# Side-chain replacements in a nanobody against a Roadblock/LC7 protein

The starting design is a nanobody modelled against a Roadblock/LC7 domain-containing protein from Hymenobacter.

Target: MSAATSQPEKVIQLIKAELPGLRVVAAIDVASGKCLASYCRPRAPAAEWVAEHHATTVRQQQLALQAWPGRPEQLTDMLIPMRRHLHLLRVARKGEWFVYLAVKADELSLALAREVLRMAMKRAGC

Starting design: QVQLVESGGGLVQAGGSLRLSCAASGYTSSIKTMGWFRQAPGKEREGVAAMSFLSGRTLYADSVKGRFTISRDKGKNTVYLQMDSLKPEDTATYYCAAYGRDSDGDLEFQWGQGTQVTVSS

Here is the predicted structure of the unmutated complex.
């Protein structure tokens, strides 16, 4: 008998282990905007505060892709570099949830953060 | 930059009520979410309630659901926290927080100075 770690929780743990400078990471349901699992550094705001805004962004991009002529495409990543922060997200294979994270731009490269996110989701089976 | 000013804290008997207010001023058009955190001595700061300015959707910590209500005065960028059925474990410094863009255009949290709520048994 065991309480299996959910895919969202497993992904959060893998990312947390690989990115010790991580400020916030959250697994978010696309449809509802609910936070399925998260980690925030102490004194950081709860990930739930940002989850709805990012879910809205993902939903709008999925709608835009479905409206494009031809075969439907699936959103995979969004990369949002900002002046002091890097924001990125990756959608799970079935498109029902995604992982969002934020890091300071001067502490981690975008390429490293993206690769850690990609590998964590692959290793968790999503 | 956004400035946040809390008011309404104080001493109250268990079972009583308080209403906290947080008025935002400055560059308020950048605010995406406002809400409340609290911190008791020796404990980590925890989220209490939040409201999205995008949708009006609210979030509550499990420990306060059904007892606390967040609301907004849309004409003034003021949020309120109605705290009913207060318990001694609700004693904490309550901080207003806003999530939005800072002066450099980054998404950041801005914090108020805090207001004390003390619930006596």
């Amino acid at each position: 008998m065991s309480a299996a770690t959910s895919q969202p929780e497993k992904v959060i743990q893998l990312i947390k282990a690989e990115l010790p400078g991580l400020r916030v990471v959250a697994a978010i349901d696309v449809a509802s905007g609910k936070c399925l699992a998260s980690y925030c550094r102490p004194r950081a705001p709860a990930a739930e505060w940002v989850a709805e805004h990012h879910a809205t962004t993902v939903r709008q991009q999925q709608l835009a892709l479905q409206a494009w002529p031809g075969r439907p495409e699936q959103l995979t990543d969004m990369l949002i570099p900002m002046r002091r922060h890097l924001h990125l997200l990756r959608v799970a294979r079935k498109g029902e949830w995604f992982v969002y994270l934020a890091v300071k731009a001067d502490e981690l490269s975008l390429a490293l953060a993206r690769e850690v996110l990609r590998m964590a989701m692959k290793r968790a089976g999503c | 930059q956004v400035q946040l000013v809390e008011s309404g804290g104080g001493l109250v008997q268990a079972g009583g009520s308080l209403r906290l207010s947080c008025a935002a001023s400055g560059y308020t058009s950048s605010i995406k979410t406002m809400g409340w955190f609290r911190q008791a001595p020796g404990k980590e700061r925890e989220g209490v309630a939040a409201m999205s300015f995008l949708s009006g959707r609210t979030l509550y910590a499990d420990s306060v659901k059904g007892r606390f209500t967040i609301s907004r005065d849309k004409g003034k960028n003021t949020v309120y926290l109605q705290m009913d059925s207060l318990k001694p474990e609700d004693t904490a410094t309550y901080y207003c927080a806003a999530y939005g863009r800072d002066s450099d255009g980054d998404l950041e949290f801005q914090w108020g100075q805090g207001t004390q709520v003390t619930v006596s048994s």

Numbering is sequential along each chain and follows no antibody scheme. The binder surrounds the target's helical W49 with T33, F37, A50, A97 and F109. Its CDR2 loop meets target E52, H53 and T56, while four acidic CDR3 residues pair with target R84. Every structure and outcome here is predicted by computer, with nothing measured in a laboratory.

## 1. Positions 55 and 109

The first variant combines S to G at position 55 with F to S at position 109, and the predicted verdict is an impaired binder. S55 hydrogen-bonds to target E52, and F109 rests against target W49. Smaller residues probably forfeit both contacts, although the variant cannot be placed reliably.

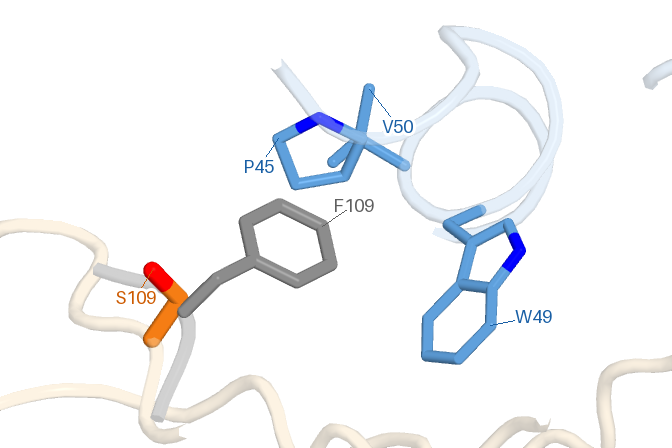
F to S at position 109, overlaid on the earlier pose near target P45, W49 and V50, with the old side chain gray, the new orange and the target blue. Dashes in these pictures mark polar contacts in a single prediction; the text counts only contacts that most of the models share.

## 2. Positions 105 and 106

Here G to N at position 105 accompanies D to G at position 106: predicted binding worsens. G105 only grazes the target, whereas D106 hydrogen-bonds to its loop backbone and pairs with its R84. The new pose is uncertain, but the missing carboxylate is the likelier cause.

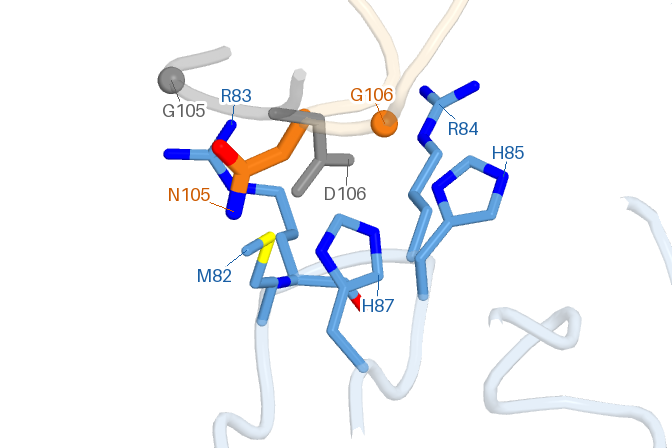
G to N at position 105 and D to G at position 106, beside target M82, R83 and R84.

## 3. Positions 52 and 54

For binding, S to V at position 52 with L to Y at position 54 is predicted to be detrimental. Valine cannot reproduce serine's hydrogen bond to target E52, and tyrosine may be too large for leucine's place against target H53 and T56. No dependable pose confirms either explanation.

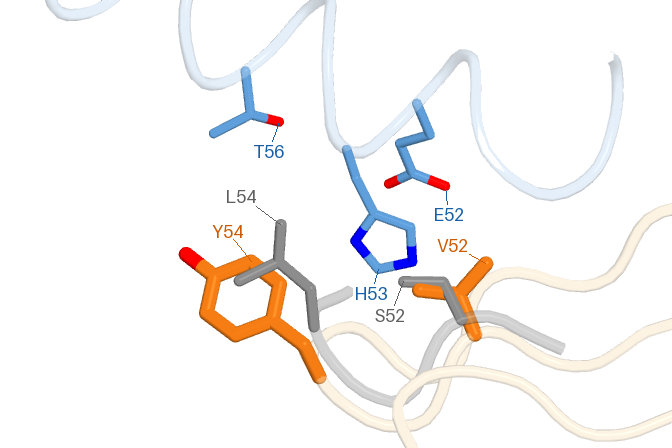
S to V at position 52 and L to Y at position 54, near target E52, H53 and T56.

## 4. Positions 35 and 104

For G to Y at position 35 with D to G at position 104, the computed verdict is an impaired binder. Its placement is unresolved. Tyrosine may crowd target W49, which G35 just reaches, and glycine cannot keep D104's salt bridge to target R84.

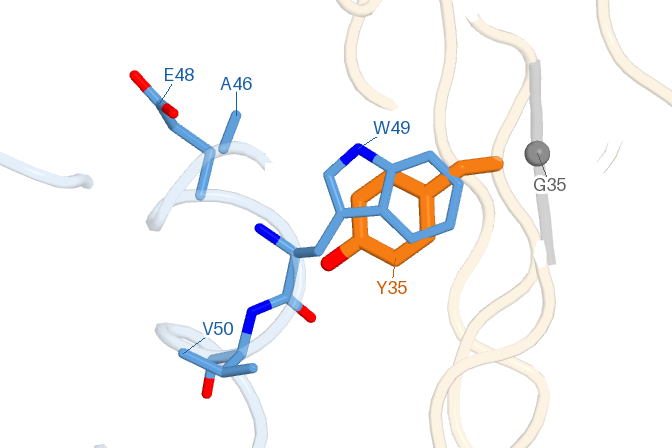
G to Y at position 35, overlaid on the earlier pose near target W49.

## 5. Positions 101, 105 and 108

This step makes R to Y at position 101, G to Y at position 105 and E to D at position 108: predicted binding improves. Y101 settles against target M82, which arginine only brushed, plausibly because a ring suits methionine's nonpolar surface. The shorter acid at 108 trades target R84 and H85 for a salt bridge to target R23, while Y105 makes little contact.

Elsewhere, binder Y99 gains a hydrogen bond to target H54, though K32, T33 and S52 lose bonds to that helix. No replacement can be credited alone, and all three carry forward.

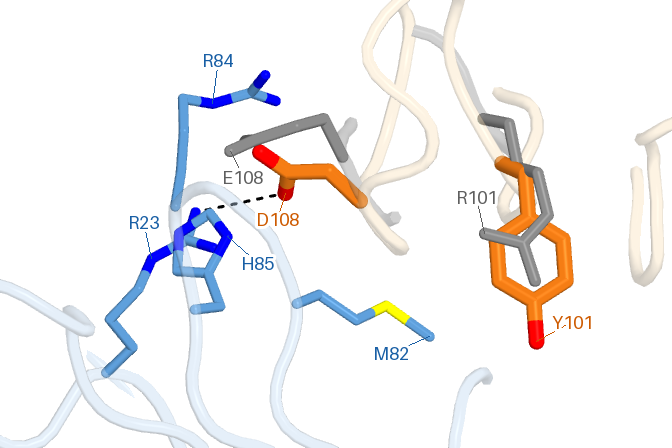
E to D at position 108 and R to Y at position 101, with target R23, M82, R84 and H85.

## 6. Positions 53, 105 and 106

Together, F to Y at position 53, Y to G at position 105 and D to H at position 106 are predicted to be strongly detrimental. No reliable pose emerges. F53 and Y105 have little or no target contact, so suspicion falls on losing D106, which bonds to target R84 and H85.

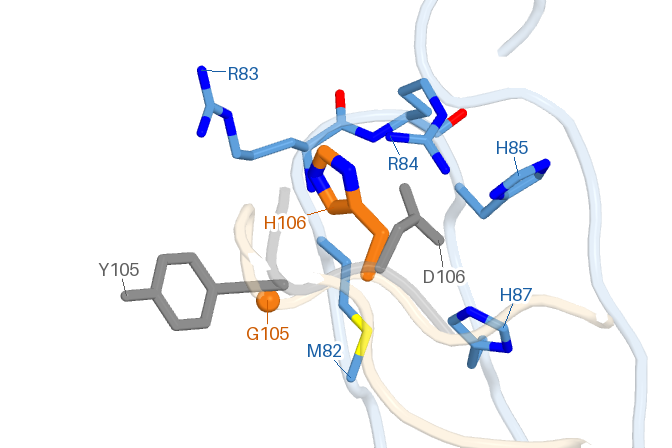
D to H at position 106 and Y to G at position 105, overlaid on the earlier pose near target R84 and H85.

## 7. Positions 105 and 109

For Y to G at position 105 with F to L at position 109, the predicted verdict is an improved binder. Position 105 remains marginal. L109 lies against target P45 and W49, where phenylalanine met W49 and V50. Binder Y99 also gains P45 and W49, and binder E44 reaches target P42, suggesting that leucine lets its neighbours settle closer. Both replacements are kept.

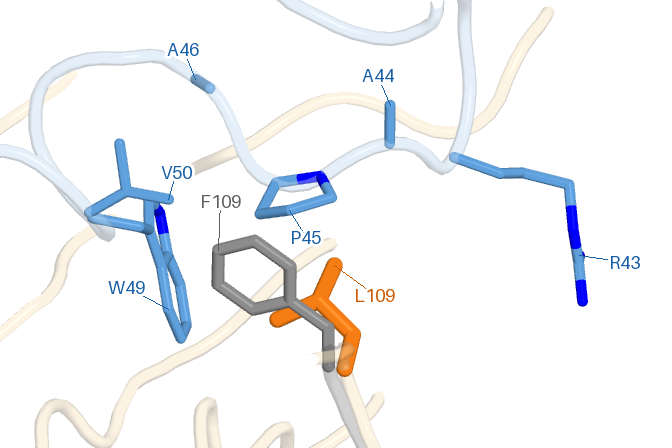
F to L at position 109, with target P45, W49 and V50.

## 8. Position 106

Here D to H at position 106 stands alone: predicted binding worsens sharply. In the best design so far, D106 hydrogen-bonds to the backbone of target R84 and H85 and to the H85 and H87 side chains. Histidine leaves the pose unresolved, suggesting that this niche needs a compact, negatively charged acceptor.

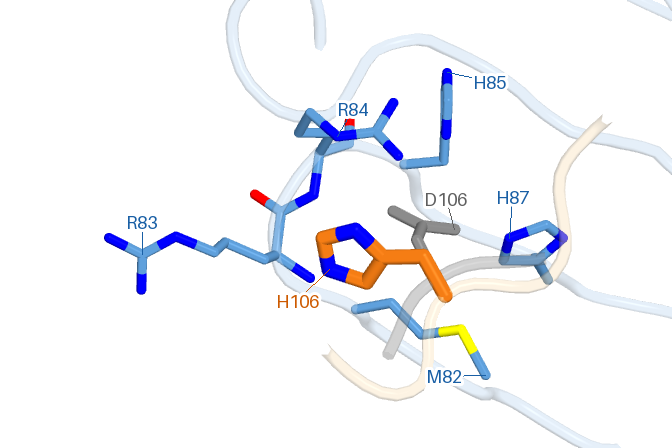
D to H at position 106, overlaid on the earlier pose near target R84, H85 and H87.

## 9. Positions 57, 101 and 107

Combining R to H at position 57, Y to L at position 101 and L to I at position 107 is expected to be highly detrimental to binding. R57 pairs with target E52 and bonds to the backbone of target S32 and G33, a span histidine probably cannot cover. Y101 and L107 touch only lightly here, but without a trustworthy pose neither can be excluded.

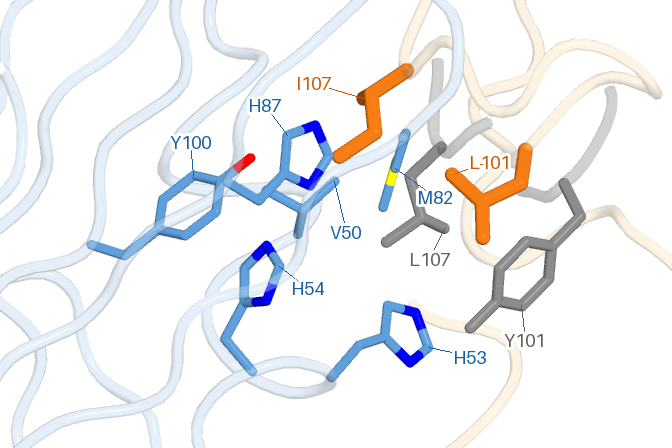
L to I at position 107 and Y to L at position 101, near target H53, H54 and M82.

## 10. Positions 98 and 100

With A to V at position 98 and G to A at position 100, the computed verdict is an improved binder. Position 98 still only skims target W49, and position 100 still lacks steady contact. Binder D106 and D108 even lose bonds to target H87 and R84, respectively. The contacts do not explain the gain, though the loop may be stiffer. Both replacements carry forward.

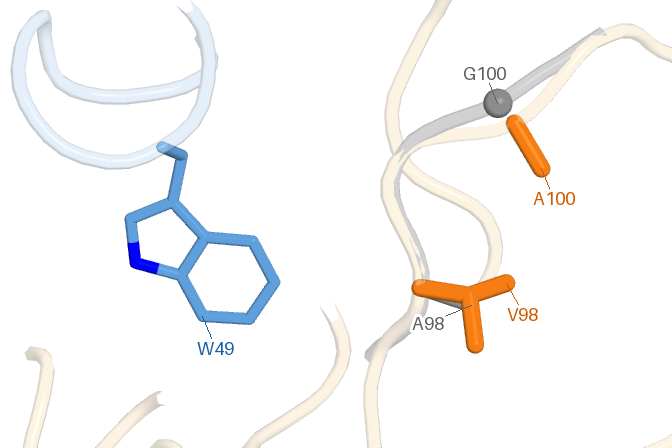
A to V at position 98 and G to A at position 100, with target W49.

## 11. Positions 34 and 107

This step joins M to R at position 34 and L to F at position 107: modelled binding worsens greatly. The variant finds no clear placement. M34 scarcely meets target W49 and usually faces a nanobody's core, where charge is costly. Phenylalanine may also overfill leucine's space against target M82.

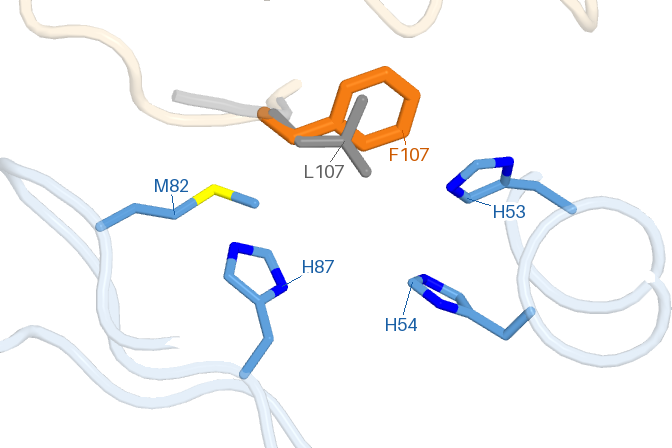
L to F at position 107, overlaid on the earlier pose near target M82 and H87.

## 12. Positions 99 and 109

For binding, Y to F at position 99 with L to F at position 109 is predicted to be severely detrimental. Y99 hydrogen-bonds to target H54, and L109 fits against target A44, P45 and W49. The pose becomes uncertain, perhaps through the lost hydroxyl, the added bulk or both.

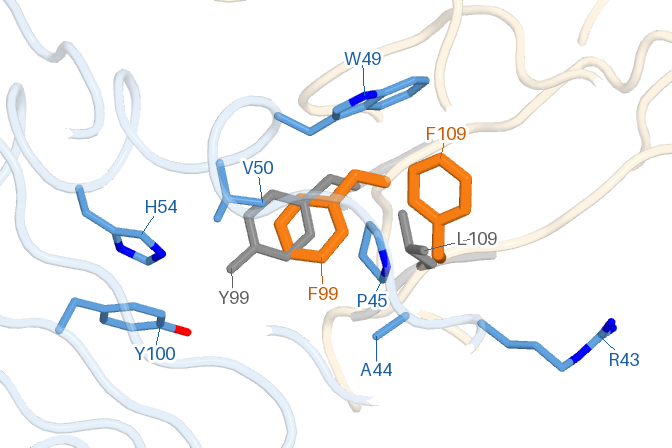
Y to F at position 99 and L to F at position 109, near target P45, W49 and H54.

## 13. Positions 52, 57 and 109

For S to R at position 52, R to Y at position 57 and L to M at position 109, the predicted verdict is a greatly impaired binder. No firm pose results. Target E52 loses two partners, S52 and R57, and the new arginine apparently cannot compensate. Methionine may also fit target W49 less snugly.

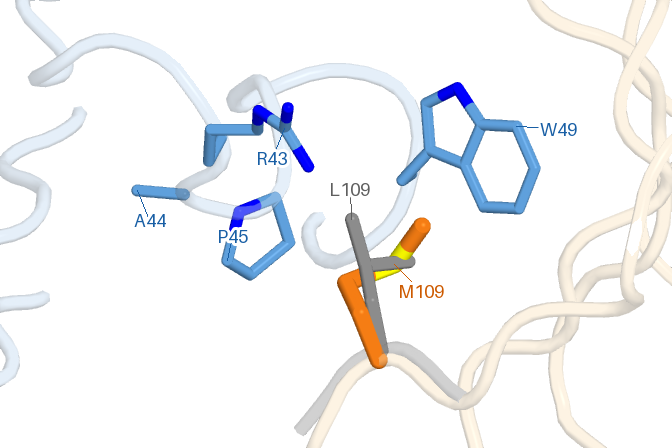
L to M at position 109, overlaid on the earlier pose near target A44, P45 and W49.

## 14. Position 99

Here Y to F at position 99 is isolated: predicted binding worsens sharply. Phenylalanine keeps contact with target V50 but loses P45, W49 and the hydrogen bond to H54. Binder R57 also loses its salt bridge to target E52. The hydroxyl therefore seems to hold the ring, and perhaps the wider interface, in place.

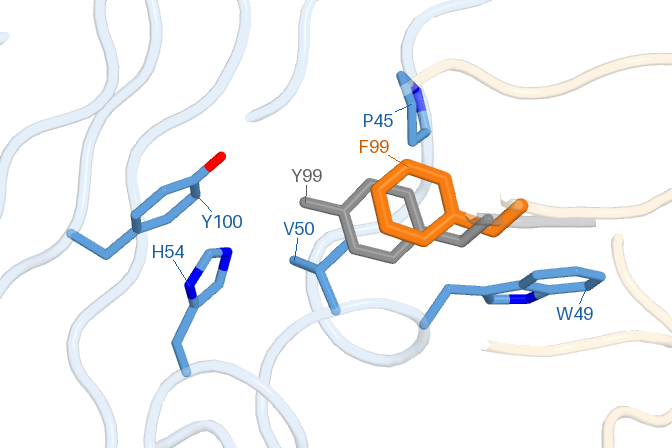
Y to F at position 99, with target P45, W49, V50 and H54.

## 15. Position 97

For binding, A to Y at position 97 is computed to be strongly detrimental. Alanine's methyl group sits directly against target W49. The variant cannot be positioned with confidence, probably because tyrosine claims the space that the tryptophan needs.

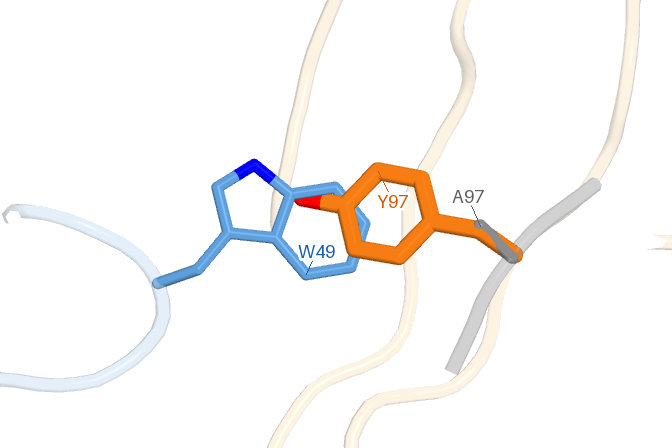
A to Y at position 97, overlaid on the earlier pose beside target W49.

## 16. Positions 54 and 106

With L to N at position 54 and D to Y at position 106, the modelled verdict is a severely impaired binder. Its pose is undetermined. Asparagine may pack less well than leucine against target E52 and H53, and tyrosine is unlikely to reproduce D106's bonds to target R84 and H85.

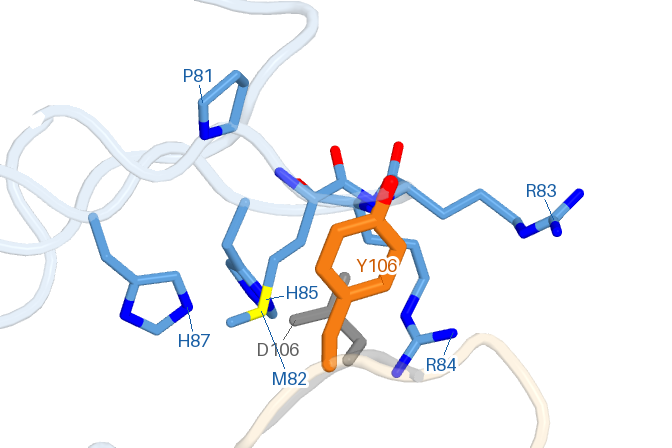
D to Y at position 106, overlaid on the earlier pose near target M82, R84 and H85.

## 17. Position 101

This step concerns Y to L at position 101 alone: predicted binding worsens greatly. Tyrosine lies against target M82, whereas leucine holds no lasting contact. Binder Y99 also loses target W49 and H54, so the ring at 101 may help organize the loop in a way that hydrophobicity alone cannot.

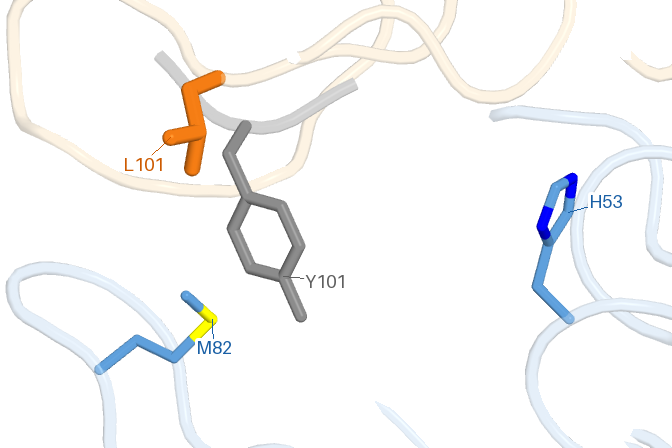
Y to L at position 101, with target H53 and M82.

## 18. Position 59

For binding, L to F at position 59 is predicted to be beneficial. Both side chains rest against target E48, but a flat ring may cover the glutamate's carbon chain better. Binder R45 also gains contact with target R43, despite their like charges. The replacement is kept.

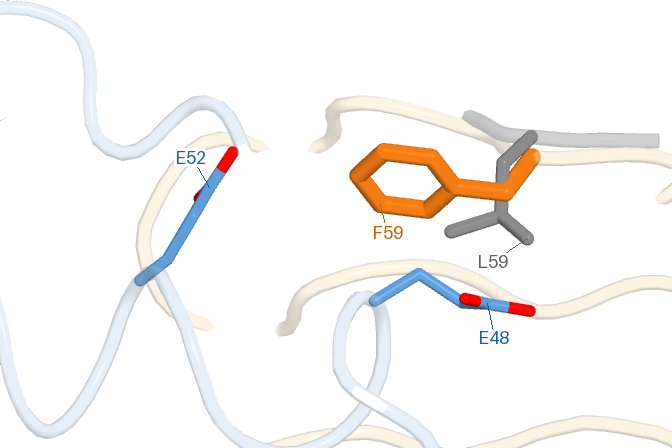
L to F at position 59, with target E48 and E52.

## The resulting design and the target's preferences

The best design overall comes from step 18 and is predicted to bind far better than the start. It differs by F59, V98, A100, Y101, D108 and L109.

Final design: QVQLVESGGGLVQAGGSLRLSCAASGYTSSIKTMGWFRQAPGKEREGVAAMSFLSGRTFYADSVKGRFTISRDKGKNTVYLQMDSLKPEDTATYYCAVYAYDSDGDLDLQWGQGTQVTVSS

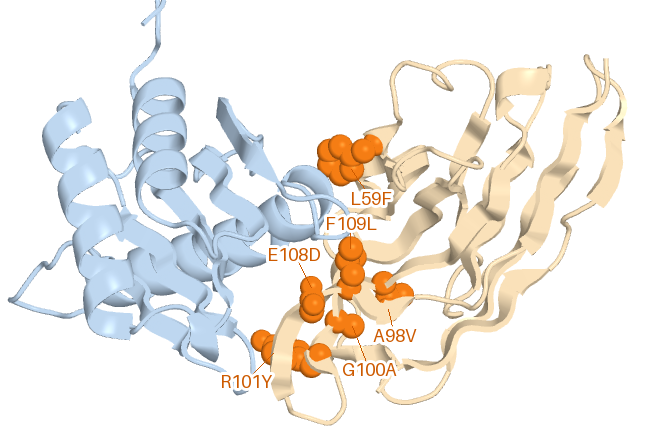
The final complex, with the target pale blue, the binder pale orange and side chains that differ from the start as orange spheres.

The predictions favor a close nonpolar fit around target W49, with a small residue at binder position 97 and, on evidence from combined replacements, leucine at 109. They favor tyrosine at 99 to reach target H54, tyrosine at 101 against target M82, and phenylalanine at 59 over target E48.

At the target's R84 and H85, they favor aspartate at binder position 106, flanked by acids at 102 and 104, with D108 reaching target R23. Target E52 appears best served by binder S52, S55 and R57, although none is varied alone. Binder V98 and A100 are favored as a pair, for reasons the contacts leave open.

The predictions argue against crowding W49, removing the CDR3 acids, or assuming that a similar side chain can stand in for either of those tyrosines.